Designing a minibinder against a bacterial HepT-like domain-containing protein

Target sequence: MDSGVKRKIEFEITQLDQLLSDAEPLLALCKIKVPDFVELSAAALCLHSFYNGVENILLLIVKQIDAEIPIGDKWHKKLLDRAFEQTNLRTAVFREDFKEKISEYLNFRHFVRHAYSFKLKWTEIEDLVVNMEEIWAVLKEELNLFMKNN

Starting binder sequence: QSAFFRGFSFAFRRAGIKILKALVRHDKKNGSSSSTLHAIAESAFMLIMRLEDIMMELRREEDDDDDDDDDDDDEDEQ

The structures and the effect of each replacement are inferred from computer predictions, not measured.

What does D64S do in the binder's acidic tail? The predicted effect is neutral. The binder has no reliable placement on the target with either aspartate or serine in this loop, so the starting design remains the incumbent.

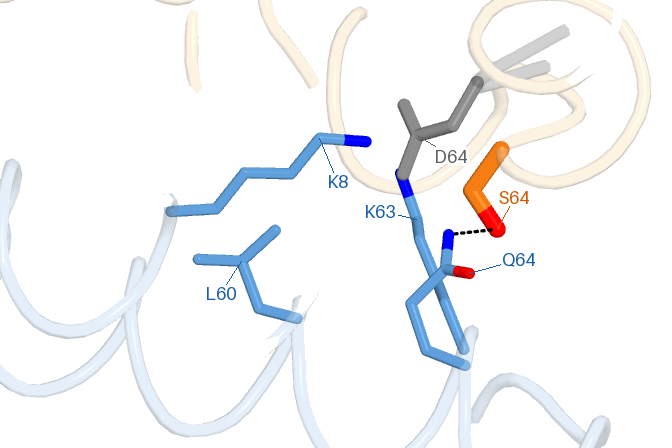
D64S beside target K8, L60, K63 and Q64, with the old side chain gray, the new one orange and target residues blue. Each close-up shows one of several predicted models, with close polar atoms joined by dashes; the text follows the consensus of the predictions, so the two can differ.

How does G16R, in the binder's first helix, fare? The modelled interface improves. The binder now settles into a defined position, with the arginine against target S49. Arginine offers reach that glycine lacks and also favors a helix more, and either property may contribute. This candidate becomes the incumbent.

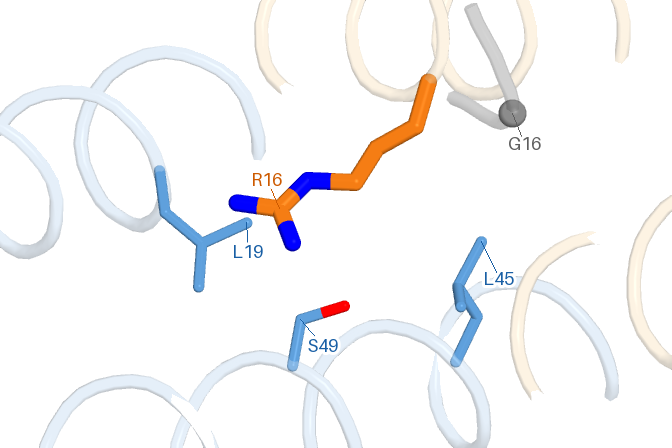
G16R with target L19, L45 and S49.

What if that position takes the opposite charge, through R16E? The candidate is a poorer predicted binder. Arginine lay against target S49, whereas glutamate leaves the binder's placement uncertain. Since glutamate also suits a helix, arginine's length or positive charge probably matters beyond helix stability. R16 stays.

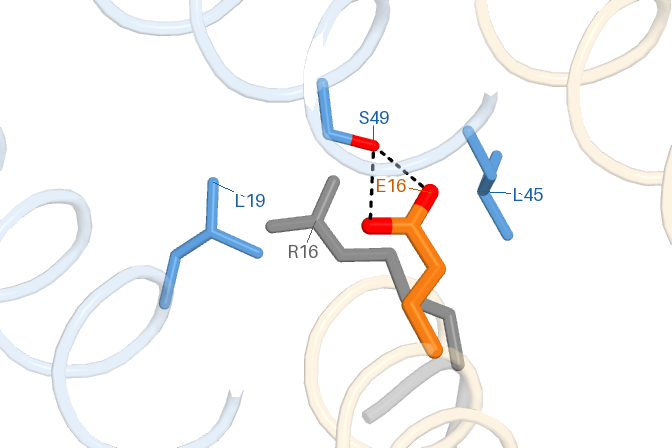
R16E with target L19, L45 and S49.

How does R13L, also in the first helix, compare with the incumbent? It ranks worse. Binder R13 forms a salt bridge with target E12, which leucine cannot make, and the model no longer places the binder with confidence. The incumbent keeps its arginine.

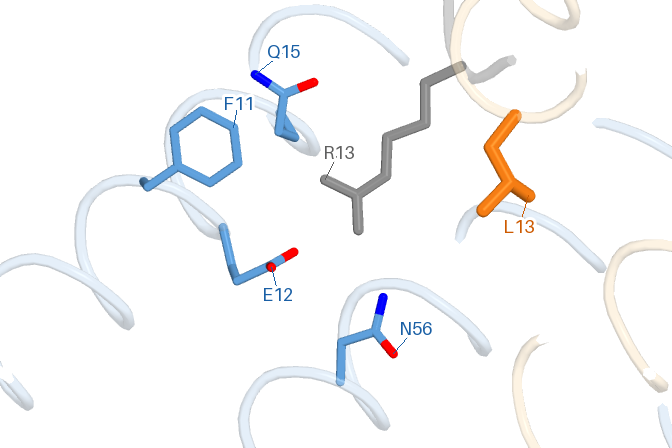
R13L with target F11, E12, Q15 and N56.

What happens with M49Q in the binder's second helix? The ranking hardly moves. Glutamine rests against target H48 and V112, as methionine does. The two are similar in length and flexibility, which suggests that filling the space matters more here than being strictly nonpolar. M49 is retained.

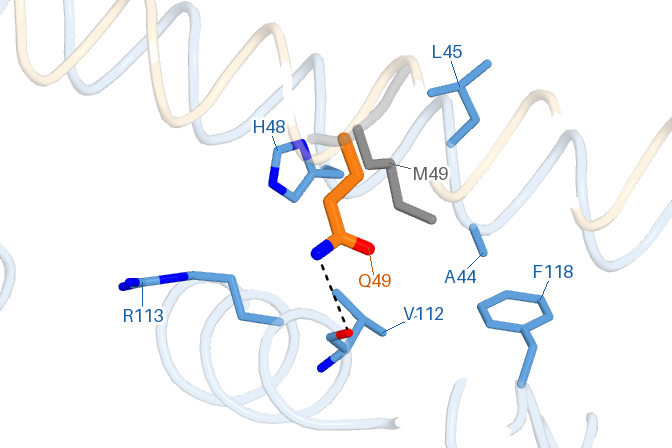
M49Q with target A44, L45, H48 and V112.

What is the effect of R13G on the binder's first helix? The modelled interface deteriorates. Glycine removes the side chain that pairs with target E12, and no dependable binding arrangement remains. It may loosen the helix too, but the loss with helix-friendly leucine points to the missing salt bridge as a shared cause.

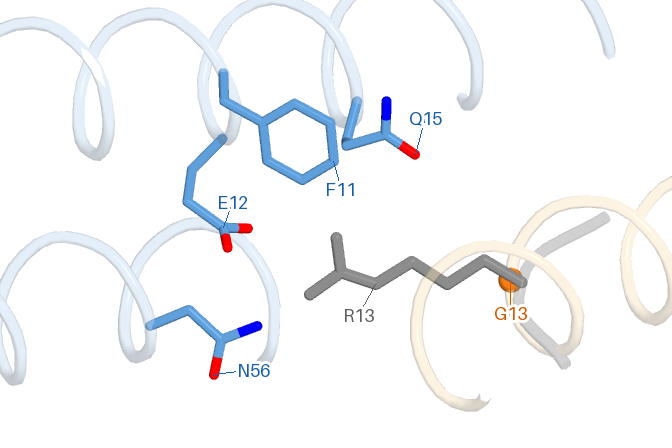
R13G with target F11, E12, Q15 and N56.

And how does R13E fare at the same position? The predicted effect is negative. An acid replaces the positive partner of target E12, potentially turning attraction into repulsion, and the binder's position becomes uncertain. Leucine, glycine and glutamate all lack a positive charge, the simplest explanation for their results. R13 is kept.

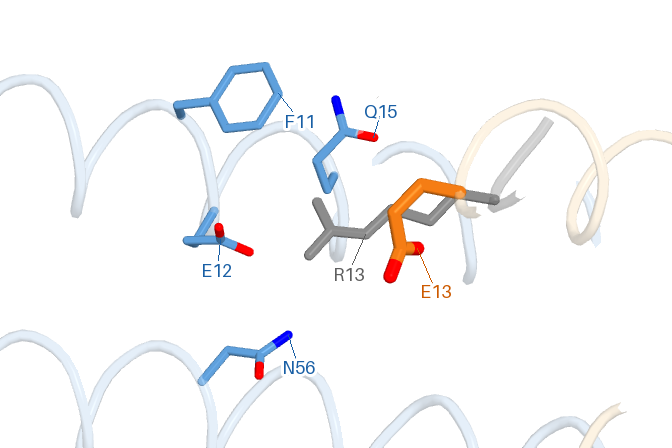
R13E with target F11, E12, Q15 and N56.

What comes of E52A in the binder's second helix? This candidate ranks worse. The glutamate lies against target H48 and S49 and hydrogen bonds to both. Alanine has neither the reach nor the oxygens for this, which probably explains why the model finds no convincing fit. E52 remains.

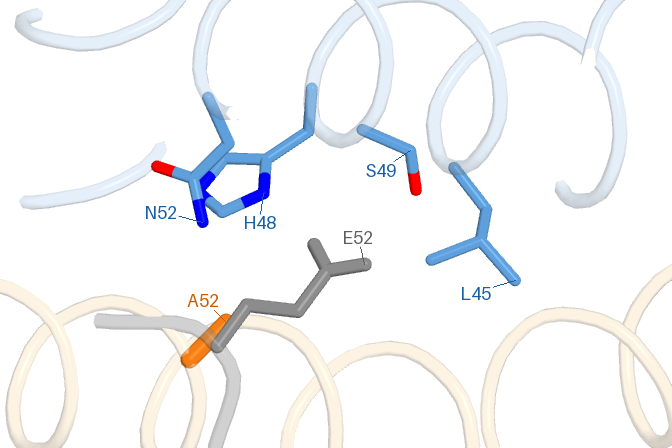
E52A with target L45, H48, S49 and N52.

What does H38G do near the start of the second helix? The predicted effect is negligible. Histidine leans on target F37, while glycine only grazes target F37 and V38, and binder L37 loses its contact with V38. This edge of the interface appears tolerant, but with nothing gained the incumbent stands.

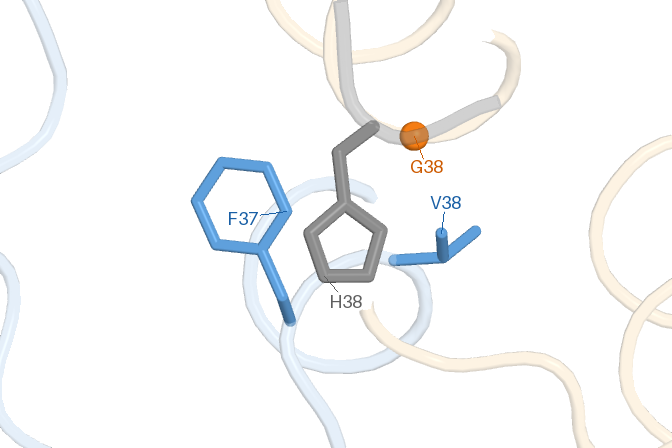
H38G with target F37 and V38.

How does F4L, near the binder's N-terminus, turn out? It gives a far better predicted binder. Neither phenylalanine nor leucine touches the target consistently, although binder M49 gains a contact with target A44. The smaller side chain might change how the helices settle, but the contacts do not explain so large a gain. The incumbent is now F4L/G16R.

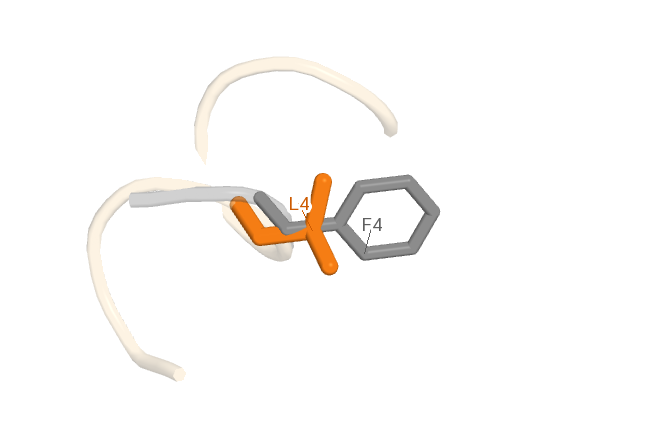
F4L, with no target residue near enough to be drawn.

What does M56H do in the binder's second helix? The modelled interface deteriorates sharply. Methionine fits against target N52, E55, N56, L59 and W75. Histidine still meets N52 and E55 and hydrogen bonds to E55 and N56, but it gives up L59 and W75. Elsewhere, binder D71 gains a salt bridge with target R7, and binder R13 loses touch with target Q15. The new polar bonds apparently cannot make up for a flexible chain reaching nonpolar surface, and M56 stays.

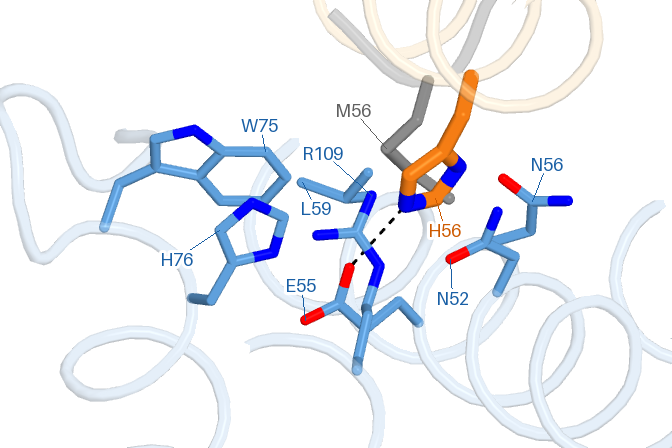
M56H with target N52, E55, N56, L59 and W75.

How does L20T, in the binder's first helix, compare? It ranks better. Leucine presses against target A42, whereas the smaller threonine only brushes target A42 and L45. Binder R13 gains a hydrogen bond to target Q15, while binder K21 loses contact with target D22. Less bulk may let the helix sit more favorably, so fuller contact at a given position is not always an advantage. F4L/G16R/L20T becomes the incumbent.

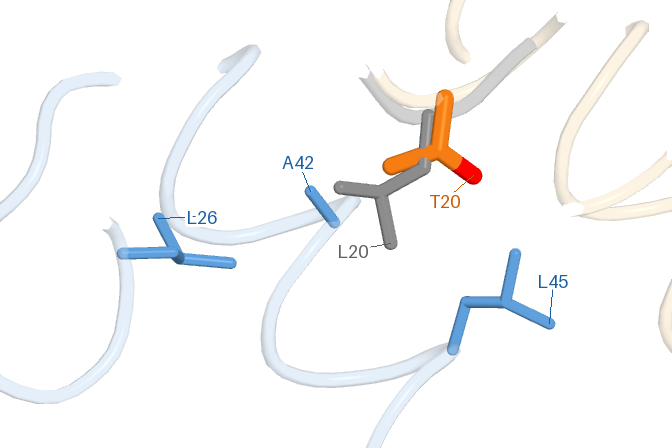
L20T with target L26, A42 and L45.

What follows from E52D in the second helix? The predicted effect is strongly negative. Glutamate hydrogen bonds to target H48 and S49 and makes a backbone-mediated bond with target N52. Aspartate, one carbon shorter, loses these bonds and merely rests on H48. Binder F10 and K21 pick up contacts with target Q15 and D22 respectively, but binder R13 loses its bond to Q15 and binder R59 leaves target L59. Taken with E52A, this suggests that the site needs glutamate's reach and that charge alone is insufficient. E52 is kept.

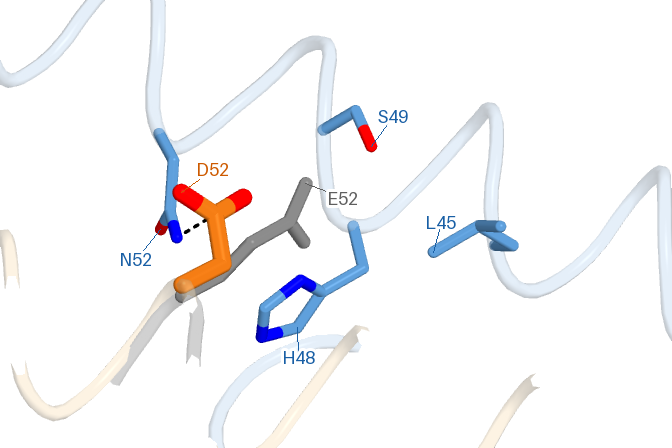
E52D with target L45, H48, S49 and N52.

How does R59D fare toward the end of the binder's second helix? The candidate is a much poorer predicted binder. Arginine lies along target N56 and L59, hydrogen bonds to N56 and has a backbone-mediated bond with target K63. With aspartate, the binder loses its well-defined placement. Shorter reach, reversed charge and weaker helix preference could each contribute. The incumbent holds.

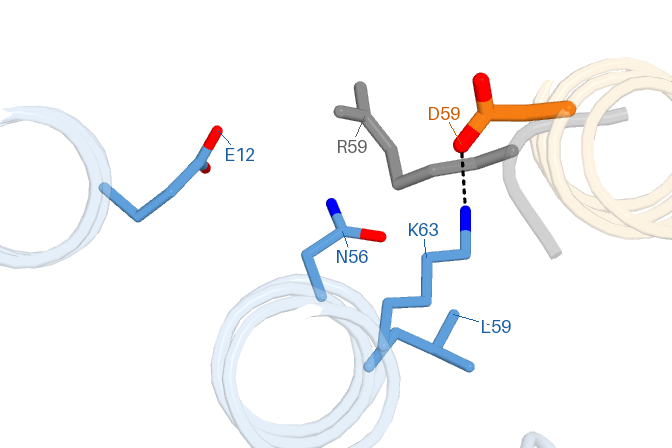
R59D with target E12, N56, L59 and K63.

What does M56H do now that the binder carries T20? It ranks far worse here too. Methionine contacts target N52, E55, N56 and W75 in this incumbent, and with histidine the model cannot settle on an arrangement. The same result in both backgrounds supports the inference that a rigid polar ring suits this site poorly. M56 is retained.

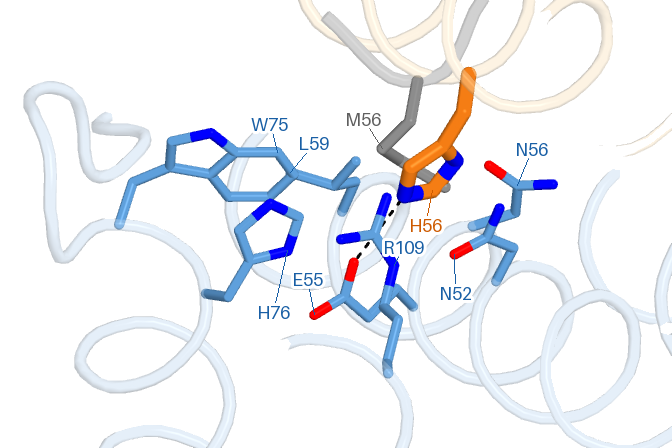
M56H in the T20 background, with target N52, E55, N56 and W75.

What is the result of M46A in the binder's second helix? The modelled interface deteriorates markedly. Methionine reaches Y116 in a target loop, while the alanine candidate has no trustworthy placement. Methionine sits well against aromatic rings, and alanine is probably too short to supply that contact. M46 stays.

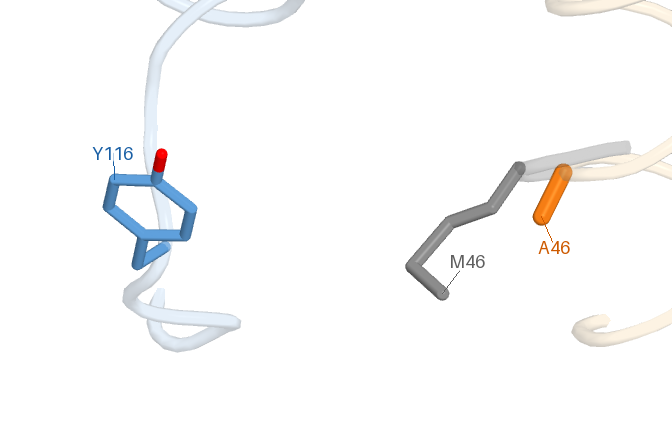
M46A with target Y116.

How does F45M, its neighbor in the second helix, fare? The predicted effect is heavily negative. Phenylalanine covers target S41, A42 and L45, and with methionine the binder's position becomes doubtful. Both are hydrophobic, so the ring's breadth and rigidity are likely what this patch favors. The incumbent is unchanged.

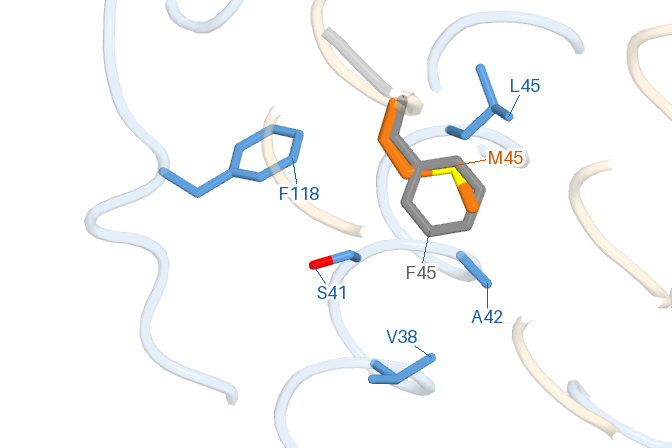
F45M with target V38, S41, A42 and L45.

The best design overall is F4L/G16R/L20T, a far better predicted binder than the start, with a confidently modelled interface.

Its sequence is: QSALFRGFSFAFRRARIKITKALVRHDKKNGSSSSTLHAIAESAFMLIMRLEDIMMELRREEDDDDDDDDDDDDEDEQ

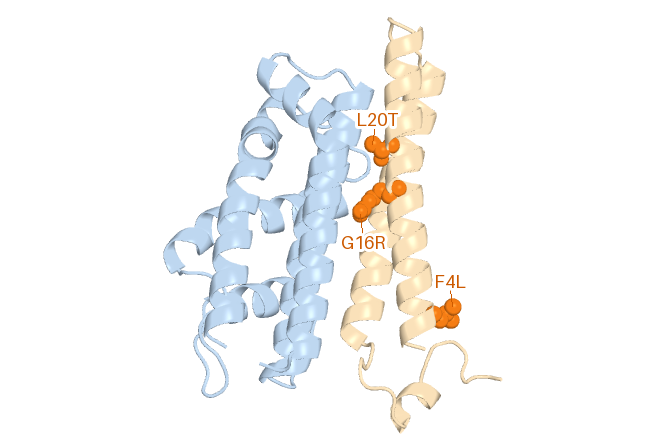
The final complex, with the target pale blue, the binder pale orange and side chains that differ from the start as orange spheres.

What does this target want from a binder? The predictions favor a second helix that carries most of the interface. Its nonpolar contacts call for an aromatic ring at binder position 45 over target S41, A42 and L45, a long side chain at 46 against target Y116, and a flexible methionine at 56 reaching target W75. Its polar contacts call for glutamate at 52, bonding to target H48 and S49, and arginine at 59 beside target N56 and L59. Binder D53 also forms salt bridges with target R109 and R113, and binder E57 and R60 meet target W75, though no replacement tests them.

On the first helix, the predictions favor arginine at 13 for target E12 and Q15, and arginine at 16, which hydrogen bonds to target S49 in the final model. They prefer threonine to leucine at 20 and, for unclear reasons, leucine to phenylalanine at 4. Binder positions 38 and 49 tolerate the replacements tried. The changes to avoid are removing or reversing the positive charge at 13 or 16, putting aspartate at 59, shortening 46 or 52, exchanging the ring at 45 for methionine, and placing histidine at 56.